The target is a HEPN domain-containing protein from Planctomycetia.

Target sequence: MSDTRLMDLEAAWREREIEAAKLVADHPSTGLALRIYALEIRLKTLICKTLAIPFLPRQCKTHAIDELIVFTGFSSELDDPANAGIRQNWELLVDFARNRLNGIRYLPAGALDGDDLALYLSALDDPKDGVWTWLSRHP

Starting binder sequence: RRRRRRRRRILRRSRNGRRRWRRQLRRMNIEELKDFVKEIIRQMKEQGASQEAIVETVKNILKVIRQFLDEVGNEDPEEELEEFEEMALKFLQ

A model of the two together, with the target as the first chain:
């Protein structure tokens, strides 16, 4: 029995957030990558909480955040016109995770443009339309 | 202004990705959703969950499946949900 437990996932995303906070100023690509990993793990915790189970279903053992959001039950909120800003930020982060995240490990510090960094950090943390902000409203 | 142009360019590319994402969701057919429910019930039984806890989880899964069926444009989601509920009750035995 090889189960991924909710309690381990809860600790793991908090650890990634602490690590990211320490690295983003001097190692922004690594800091951002850790933020995206924390986002993935938090989505997995939200799946467990939505389903009220203490473990992650095998079908949810994926890195694809665009698949994970479906299993949270919150994906329809992204189609609400009142959440258009959140939806746009979500799409930016999905694009980054799909198209740029793997490549960062092969690039030196500074390879991520400062405007792109600010864009993705705002997509996570904007007080109104941040994806991390939005997900934090779900217990 | 430079941030707005970059954002607009990324969002255009992202919208193509959203259509691909919707196509991927459509590939997750009814049989895969049934297997998803069965596997979760099996895992809960393996961990010693009570029948009450399993029933509660099935209710939560049906809510997620309903949203998925609506997103993919299923014509009769209530009929599909009844099939999922019937299957889950049978599997709980």
């Amino acid at each position: 029995m090889s189960d991924t437990r909710l309690m381990d996932l809860e600790a793991a995303w908090r650890e990634r957030e602490i690590e990211a906070a320490k690295l983003v100023a001097d190692h922004p690509s690594t800091g951002l990558a850790l933020r995206i990993y924390a986002l993935e793990i938090r989505l997995k915790t939200l799946i467990c909480k939505t389903l009220a189970i203490p473990f992650l279903p095998r079908q949810c053992k994926t890195h694809a955040i665009d698949e994970l959001i479906v299993f949270t039950g919150f994906s329809s909120e992204l189609d609400d016109p009142a959440n258009a800003g959140i939806r746009q930020n979500w799409e930016l982060l999905v694009d980054f995770a799909r198209n740029r995240l793997n490549g960062i490990r092969y690039l030196p510090a500074g390879a991520l443009d400062g405007d792109d960094l600010a864009l993705y950090l705002s997509a996570l943390d904007d007080p109104k339309d941040g994806v991390w902000t939005w997900l934090s409203r779900h217990p | 202004r430079r941030r707005r142009r970059r954002r607009r360019r990324i969002l255009r590319r992202s919208r193509n990705g959203r259509r691909r994402w919707r196509r991927q969701l459509r590939r997750m057919n009814i049989e895969e959703l049934k297997d998803f429910v069965k596997e979760i019930i099996r895992q809960m039984k393996e961990q010693g969950a009570s029948q009450e806890a399993i029933v509660e989880t099935v209710k939560n899964i049906l809510k997620v499946i309903r949203q998925f069926l609506d997103e993919v444009g299923n014509e009769d989601p209530e009929e599909e949900l009844e099939e999922f509920e019937e299957m889950a009750l049978k599997f709980l035995q």

All structures and binding outcomes described here are computed predictions, and none has been measured experimentally.

## Trial 1: position 21

Trp21→Phe alters a binder loop residue that rests against the target's Asp66 and Val70 and hydrogen-bonds to the Asp66 backbone. The variant is predicted to keep its affinity. Phe21 retains only the packing against Asp66, which suggests that the indole's hydrogen bond is dispensable. The starting design remains the baseline, the best design so far, against which each new variant is compared.

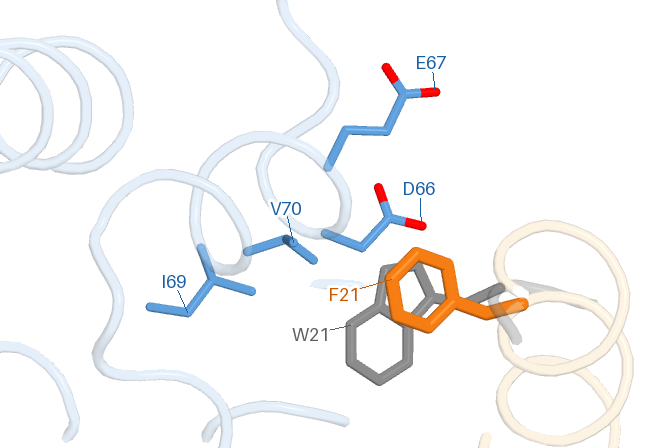
Trp21→Phe beside the target's Asp66, Glu67, Ile69 and Val70, with the old side chain in gray, the new one in orange and target residues in blue. Each close-up shows one of several predicted models, with close polar atoms joined by dashes; only those that persist from model to model count as bonds in the text.

## Trial 2: position 67

Gln67→Tyr replaces a residue of the binder's third helix that lies against the target's Gly73 and hydrogen-bonds to its backbone. With this substitution, predicted binding holds steady. Tyr67 hydrogen-bonds instead to the target's Ser75 and Ser76 backbone, while binder Glu71 loses its bond to Ser75. The exchange appears to be an even one, and the baseline is unchanged.

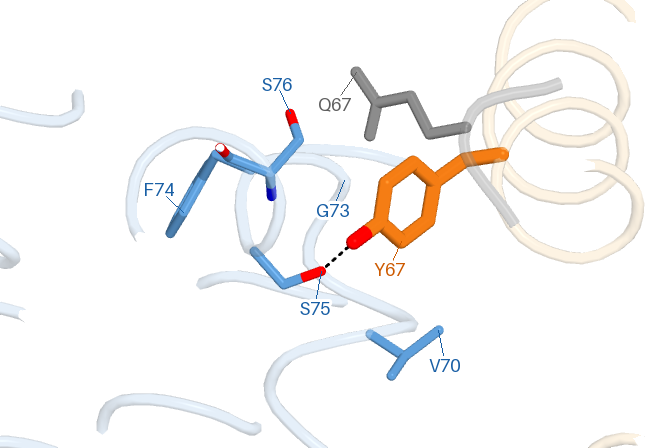
Gln67→Tyr near the target's Gly73, Ser75 and Ser76.

## Trial 3: positions 7, 21 and 60

In Arg7→Ala/Trp21→Tyr/Asn60→Phe, the original arginine hydrogen-bonds to the target's Gln88 and touches Leu119, the tryptophan meets Asp66 and Val70, and the asparagine meets Leu51. Following these substitutions, the modelled complex shows impaired binding. The binder cannot be placed reliably, so no new contacts can be read. Since position 21 tolerates phenylalanine, the other two changes are more suspect, though none is isolated. The variant is discarded.

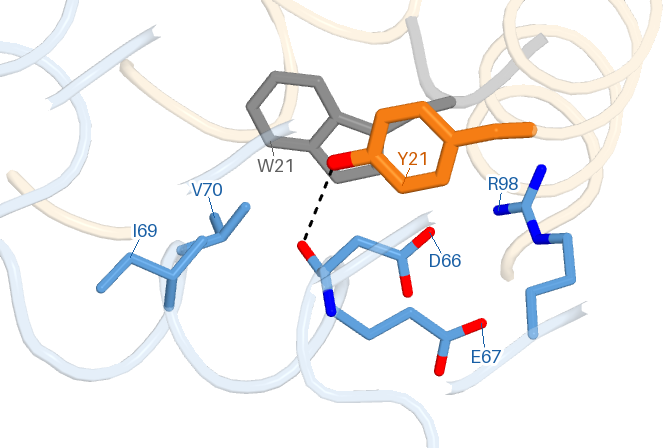
Trp21→Tyr with the target's Asp66, Val70 and Arg98.

## Trial 4: positions 16 and 18

Asn16→Phe/Arg18→Met alters the binder's first helix. Asn16 has no stable partner, whereas Arg18 forms salt bridges with the target's Asp79 and Glu91 but lies close to the like-charged Arg87. The variant is predicted to gain affinity and becomes the baseline. Phe16 settles against the target's Glu91 and Val94, and Met18 against Arg87 and Glu91. Added nonpolar contact or relief of repulsion could be responsible, and this trial cannot separate them.

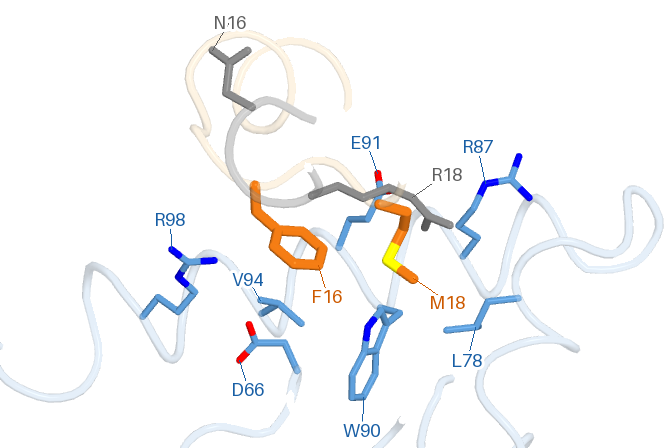
Asn16→Phe/Arg18→Met among the target's Leu78, Arg87, Glu91 and Val94.

## Trial 5: positions 11, 35 and 39

Leu11→Phe/Asp35→Leu/Glu39→Thr changes a leucine lying against the target's Glu91 and Leu92, an aspartate with a backbone hydrogen bond to Gln59, and a glutamate that touches Gln59 and forms a salt bridge with Arg58. Predicted binding weakens, and the baseline stands. Phe11 loses the target's Leu92, Leu35 only grazes Gln59, and Thr39 keeps Gln59 but cannot form the salt bridge. Any of these losses may contribute.

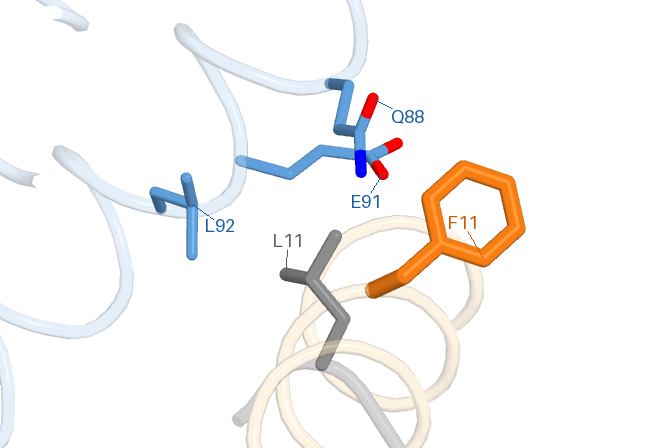
Leu11→Phe next to the target's Gln88, Glu91 and Leu92.

## Trial 6: positions 11 and 43

Leu11→Met/Gln43→Arg revisits the leucine by the target's Glu91 and Leu92, along with a glutamine that touches Phe55 and hydrogen-bonds to Asp3 and the Arg58 backbone. The modelled complex shows essentially unchanged binding. Met11 preserves the leucine's contacts. Arg43 stays on the target's Phe55 and gains a salt bridge to Asp3 but loses Arg58, plausibly a balanced trade. Neither substitution is adopted here.

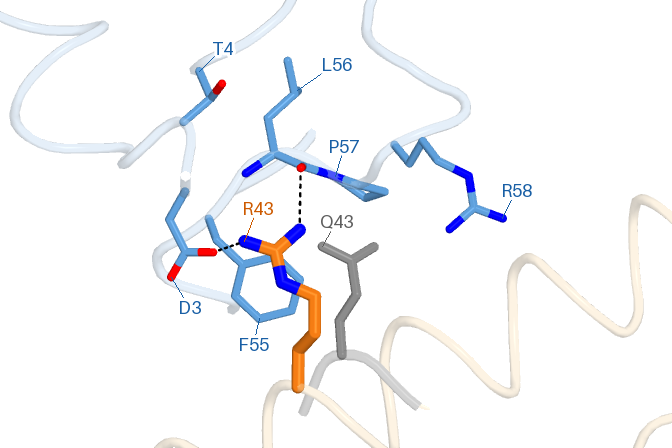
Gln43→Arg with the target's Asp3, Phe55 and Arg58.

## Trial 7: position 40

Ile40→Phe enlarges a residue of the binder's second helix that sits against the target's Pro57. The variant is expected to keep its affinity. The ring reaches the target's Leu51, Gln59 and Phe71 as well, but the binder shifts, and its Arg22 loses a salt bridge to Asp79. The site seems to accept a larger hydrophobic group at some cost elsewhere, and the baseline keeps Ile40.

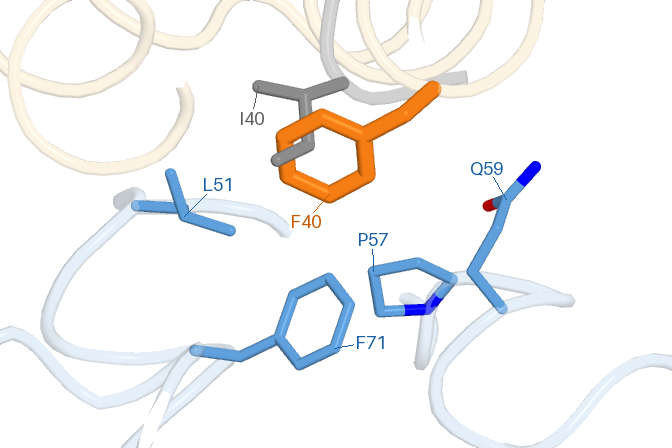
Ile40→Phe near the target's Leu51, Pro57, Gln59 and Phe71, with the old binder superimposed on the new pose.

## Trial 8: positions 33, 60 and 71

In Leu33→Phe/Asn60→Asp/Glu71→Asn, the original leucine only brushes the target's Phe71, the asparagine touches Leu51 and hydrogen-bonds to its backbone, and the glutamate hydrogen-bonds to Ser75 and the Ser76 backbone. Predicted binding weakens sharply, no dependable binding mode emerges, and the variant is dropped. Aspartate, like the phenylalanine of trial 3, lacks the amide donor of binder Asn60. That may matter in both trials, but the accompanying substitutions leave the cause open.

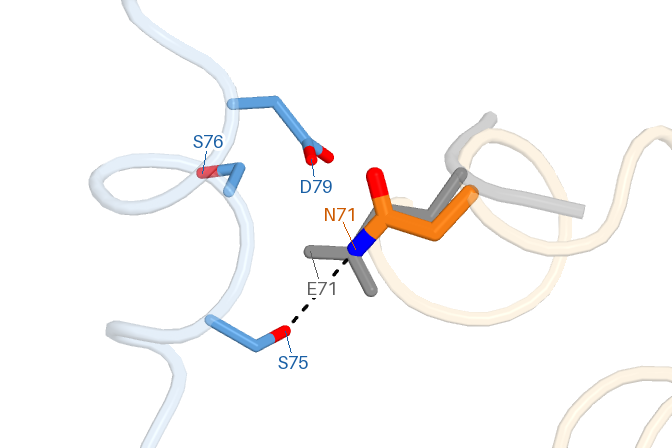
Glu71→Asn beside the target's Ser75, Ser76 and Asp79.

## Trial 9: position 32

Glu32→Phe replaces a residue in the binder's second helix that has no persistent contact with the target. Following this substitution, the modelled complex shows improved binding. Phe32 lies against the target's Gln59 and Phe71, probably extending the nonpolar contact made by nearby binder Phe36. Although binder Gln67 loses its hydrogen bonds to the target's Gly73 and Ser76, the variant becomes the baseline.

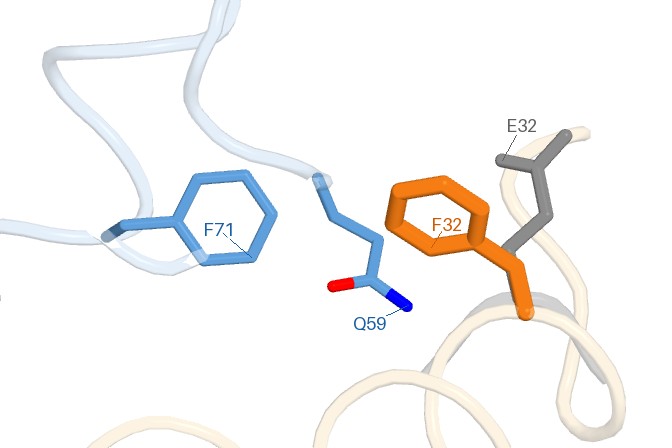
Glu32→Phe with the target's Gln59 and Phe71.

## Trial 10: position 18

Met18→Arg restores the starting residue in place of a methionine that contacts the target's Leu78, Arg87 and Glu91. The variant is predicted to gain affinity and is carried forward. Arg18 itself only skims the target's Asp79 and Arg87, so its own contacts do not explain the result. Elsewhere, binder Arg2 gains a salt bridge to the target's Asp115, and binder Arg22 a hydrogen bond to Ser75. In retrospect, Phe16 is the likelier source of the gain in trial 4.

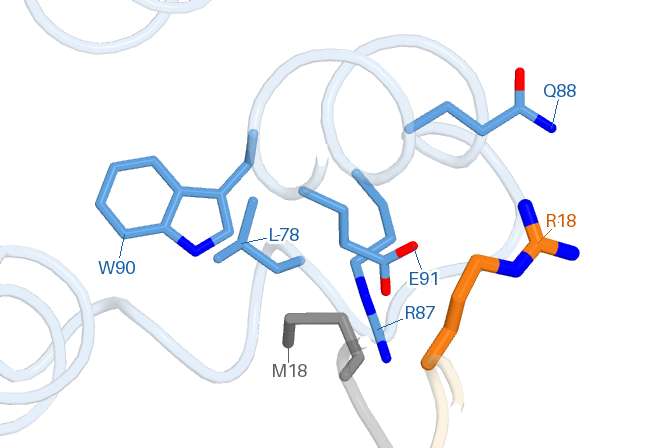
Met18→Arg among the target's Leu78, Arg87 and Glu91.

## Trial 11: position 32

Phe32→Met exchanges the ring, which in the current baseline rests on the target's Gln59, for a flexible chain. With this substitution, predicted binding weakens greatly. Met32, like the original glutamate, finds no lasting contact. Hydrophobicity alone therefore seems insufficient, and the broad, rigid face of the ring is probably what suits this surface. Phe32 is retained.

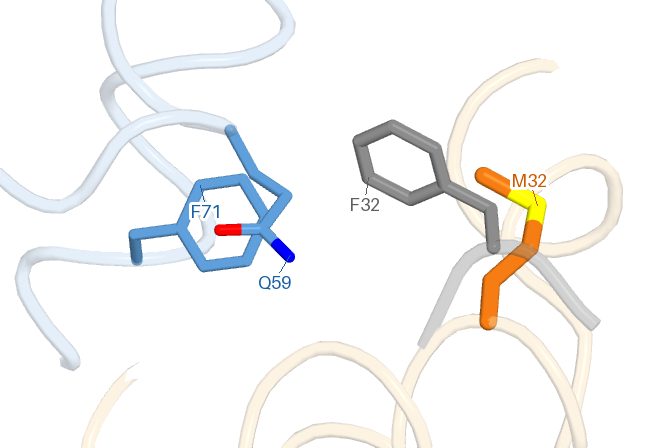
Phe32→Met with the target's Gln59 and Phe71.

## Trial 12: position 40

Ile40→Arg introduces a charge where the binder meets the target's Pro57. The modelled complex shows severely impaired binding, with no trustworthy placement of the binder. Isoleucine and phenylalanine both serve here, so the likely problem is the cost of burying a charged group among the target's Leu51, Ile53, Phe55 and Pro57. The baseline is unchanged.

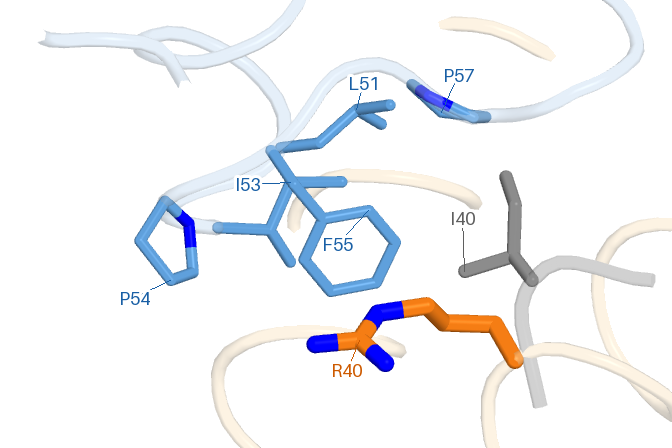
Ile40→Arg by the target's Leu51, Ile53, Phe55 and Pro57.

## Trial 13: positions 19 and 46

Arg19→His/Glu46→Gln changes two binder residues in marginal contact with the target's Arg87 and Met1, respectively. The variant is predicted to keep its affinity. Neither new side chain engages the target consistently, as would be expected of peripheral positions that contribute little. The pair is not carried forward.

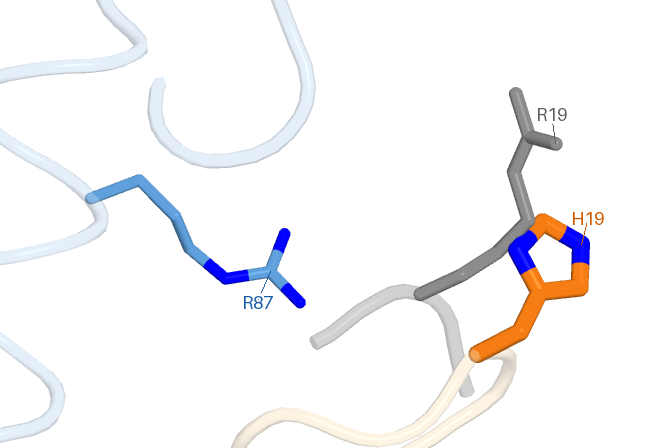
Arg19→His near the target's Arg87.

## Trial 14: positions 11, 14 and 47

In Leu11→Met/Ser14→Asn/Gln47→Glu, the original leucine contacts the target's Gln88, Glu91 and Leu92, the serine has no regular partner, and the glutamine touches Phe55 and hydrogen-bonds to Asp3. Predicted binding improves, and all three substitutions enter the baseline. Met11 and Asn14 make no stable contacts. Glu47 stays on the target's Phe55 and forms a salt bridge with Arg5, despite the like-charged Asp3 nearby. Binder Thr57 and Asn60 also gain hydrogen bonds to the backbone of the target's Ala52 and Thr50, respectively. The salt bridge is a plausible contributor, but it is not tested alone.

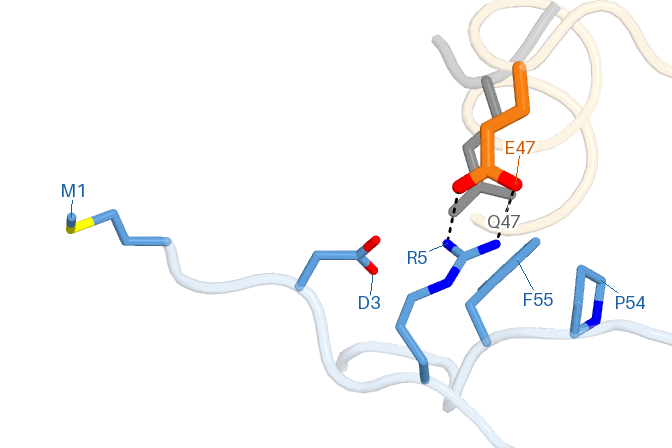
Gln47→Glu with the target's Asp3, Arg5 and Phe55.

## Trial 15: position 2

Arg2→Gly removes a side chain near the binder's N terminus that forms a salt bridge with the target's Asp115. The modelled complex shows about the same binding. Gly2 loses the contact, but binder Arg6 takes over the salt bridge, suggesting redundancy among the arginines of this helix. The baseline keeps Arg2.

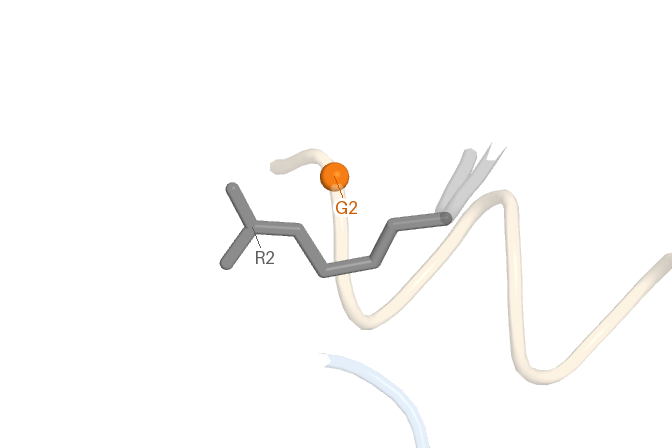
Arg2→Gly, with the old binder superimposed on the new pose and no target residue near enough to be drawn.

## Trial 16: position 22

Arg22→Gln neutralizes a binder loop residue that hydrogen-bonds to the side chain and backbone of the target's Ser75 and forms a salt bridge with Asp79. The variant is predicted to lose affinity and is set aside. Gln22 holds neither partner, and binder Trp21, Leu25 and Arg27 also lose contacts. The shorter, uncharged side chain apparently fails to anchor the loop.

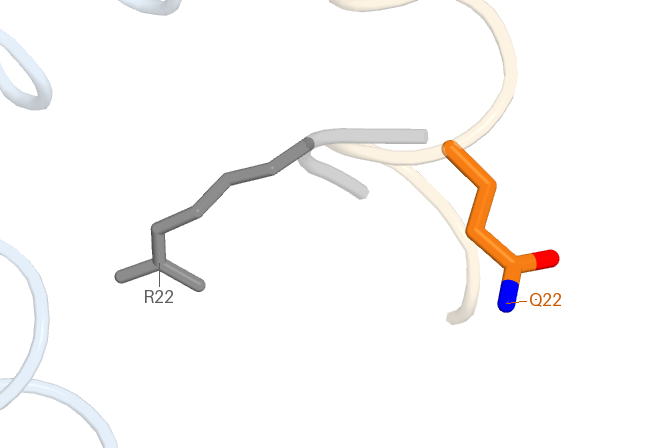
Arg22→Gln, with the old binder overlaid on the new pose and no target residue within drawing range.

## Trial 17: position 22

Arg22→Lys changes the same partner of the target's Ser75 and Asp79 while preserving its charge. With this substitution, predicted binding holds steady. Lys22 hydrogen-bonds to the target's Ser75 and leans against Val70, without the salt bridge to Asp79. Taken with the glutamine result, this suggests that a long, cationic side chain able to reach Ser75 matters more than that particular ion pair. Arg22 stays in the baseline.

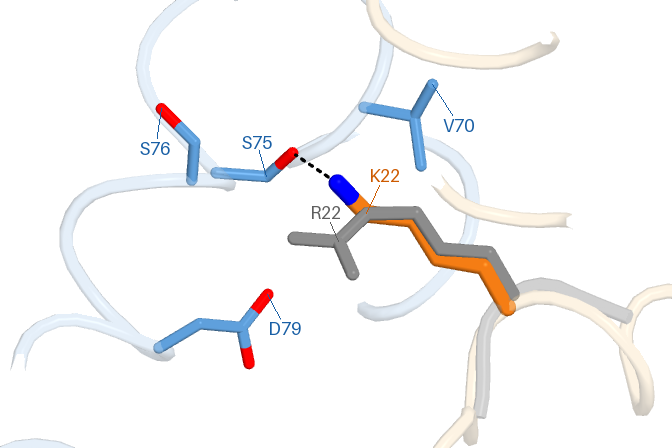
Arg22→Lys among the target's Val70, Ser75 and Asp79.

## Trial 18: positions 9, 57 and 68

Arg9→Ala/Thr57→Asn/Phe68→His affects separate parts of the interface. Arg9 touches the target's Leu92, forms a salt bridge with Asp116 and hydrogen-bonds to Tyr120, despite lying near Arg100. Thr57 touches the target's Ile53 and bonds to the backbone of Leu51 and Ala52, while Phe68 meets Val70.

The modelled complex shows greatly impaired binding, and the variant is rejected. Ala9 loses all of the arginine's contacts, Asn57 keeps only the bond to the target's Leu51, and His68 still meets Val70. Binder Asn60 also loses its hold on the target's Thr50 and Leu51. The changes at positions 9 and 57 look most damaging, though their shares cannot be assigned.

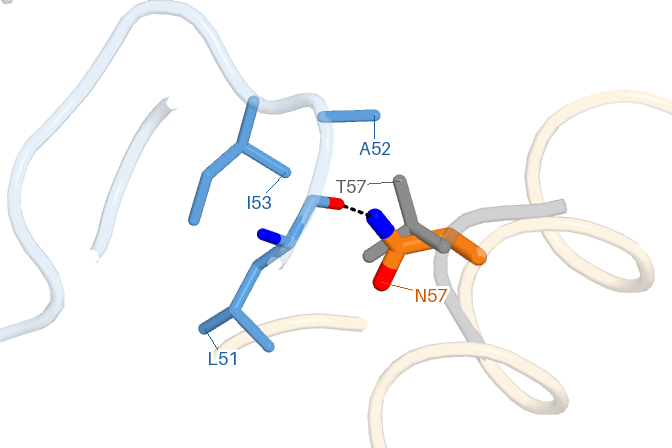
Thr57→Asn beside the target's Leu51, Ala52 and Ile53.

## Trial 19: positions 5 and 27

Arg5→Gln/Arg27→Leu replaces two binder arginines. Arg5 has no consistent contact, whereas Arg27 forms a salt bridge with the target's Glu67 and hydrogen-bonds to the Gln59 backbone. The variant is predicted to lose affinity and is not adopted. Gln5 remains unengaged, and Leu27 moves against the target's Val70 and Phe71 while binder Trp21 and Leu25 lose contacts. The new packing probably fails to replace the polar anchor, although an effect of position 5 cannot be excluded.

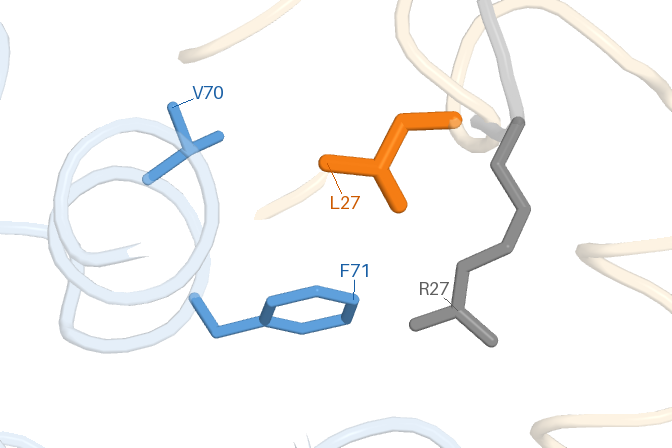
Arg27→Leu near the target's Val70 and Phe71, with the old binder superimposed on the new pose.

## The resulting design

The best design is the baseline from trial 14, which carries Leu11→Met/Ser14→Asn/Asn16→Phe/Glu32→Phe/Gln47→Glu relative to the start. It is predicted to bind far better than the starting design, and its interface is modelled with confidence.

Final binder sequence: RRRRRRRRRIMRRNRFGRRRWRRQLRRMNIEFLKDFVKEIIRQMKEEGASQEAIVETVKNILKVIRQFLDEVGNEDPEEELEEFEEMALKFLQ

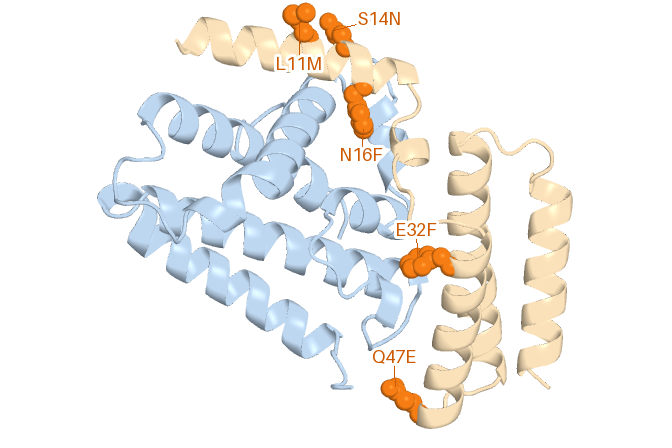
The whole final complex, with the target in pale blue, the binder in pale orange and side chains that differ from the start as orange spheres.

## What the target wants from a binder

The predictions favor nonpolar side chains over the target's Leu51, Ile53, Phe55, Pro57 and Phe71, supplied by binder Phe36, Ile40, Met44, Ile61 and Val64. Of these, only position 40 is tested, and it accepts isoleucine or phenylalanine. Beside the target's Gln59, single substitutions clearly support phenylalanine at binder position 32. Phe16 may also help, although it has no steady contact in the final model.

Around this core, the predictions favor matched polar groups. Binder position 22 suits arginine or lysine near the target's Ser75, position 21 accepts tryptophan or phenylalanine by Asp66, and position 18 prefers arginine to methionine for reasons that remain unclear. Combined substitutions lend weaker support to binder Arg9 by the target's Asp116 and Tyr120, Arg27 by Glu67, Glu47 by Arg5, and Thr57 and Asn60 along the backbone from Thr50 to Ala52. Binder positions 2, 19, 46 and 67 appear more permissive.

The changes to avoid, on these predictions, are arginine at binder position 40, loss of the ring at 32 and a shorter, neutral residue at 22. With less certainty, the same applies to stripping the binder's polar anchors at 9, 27, 57 and 60.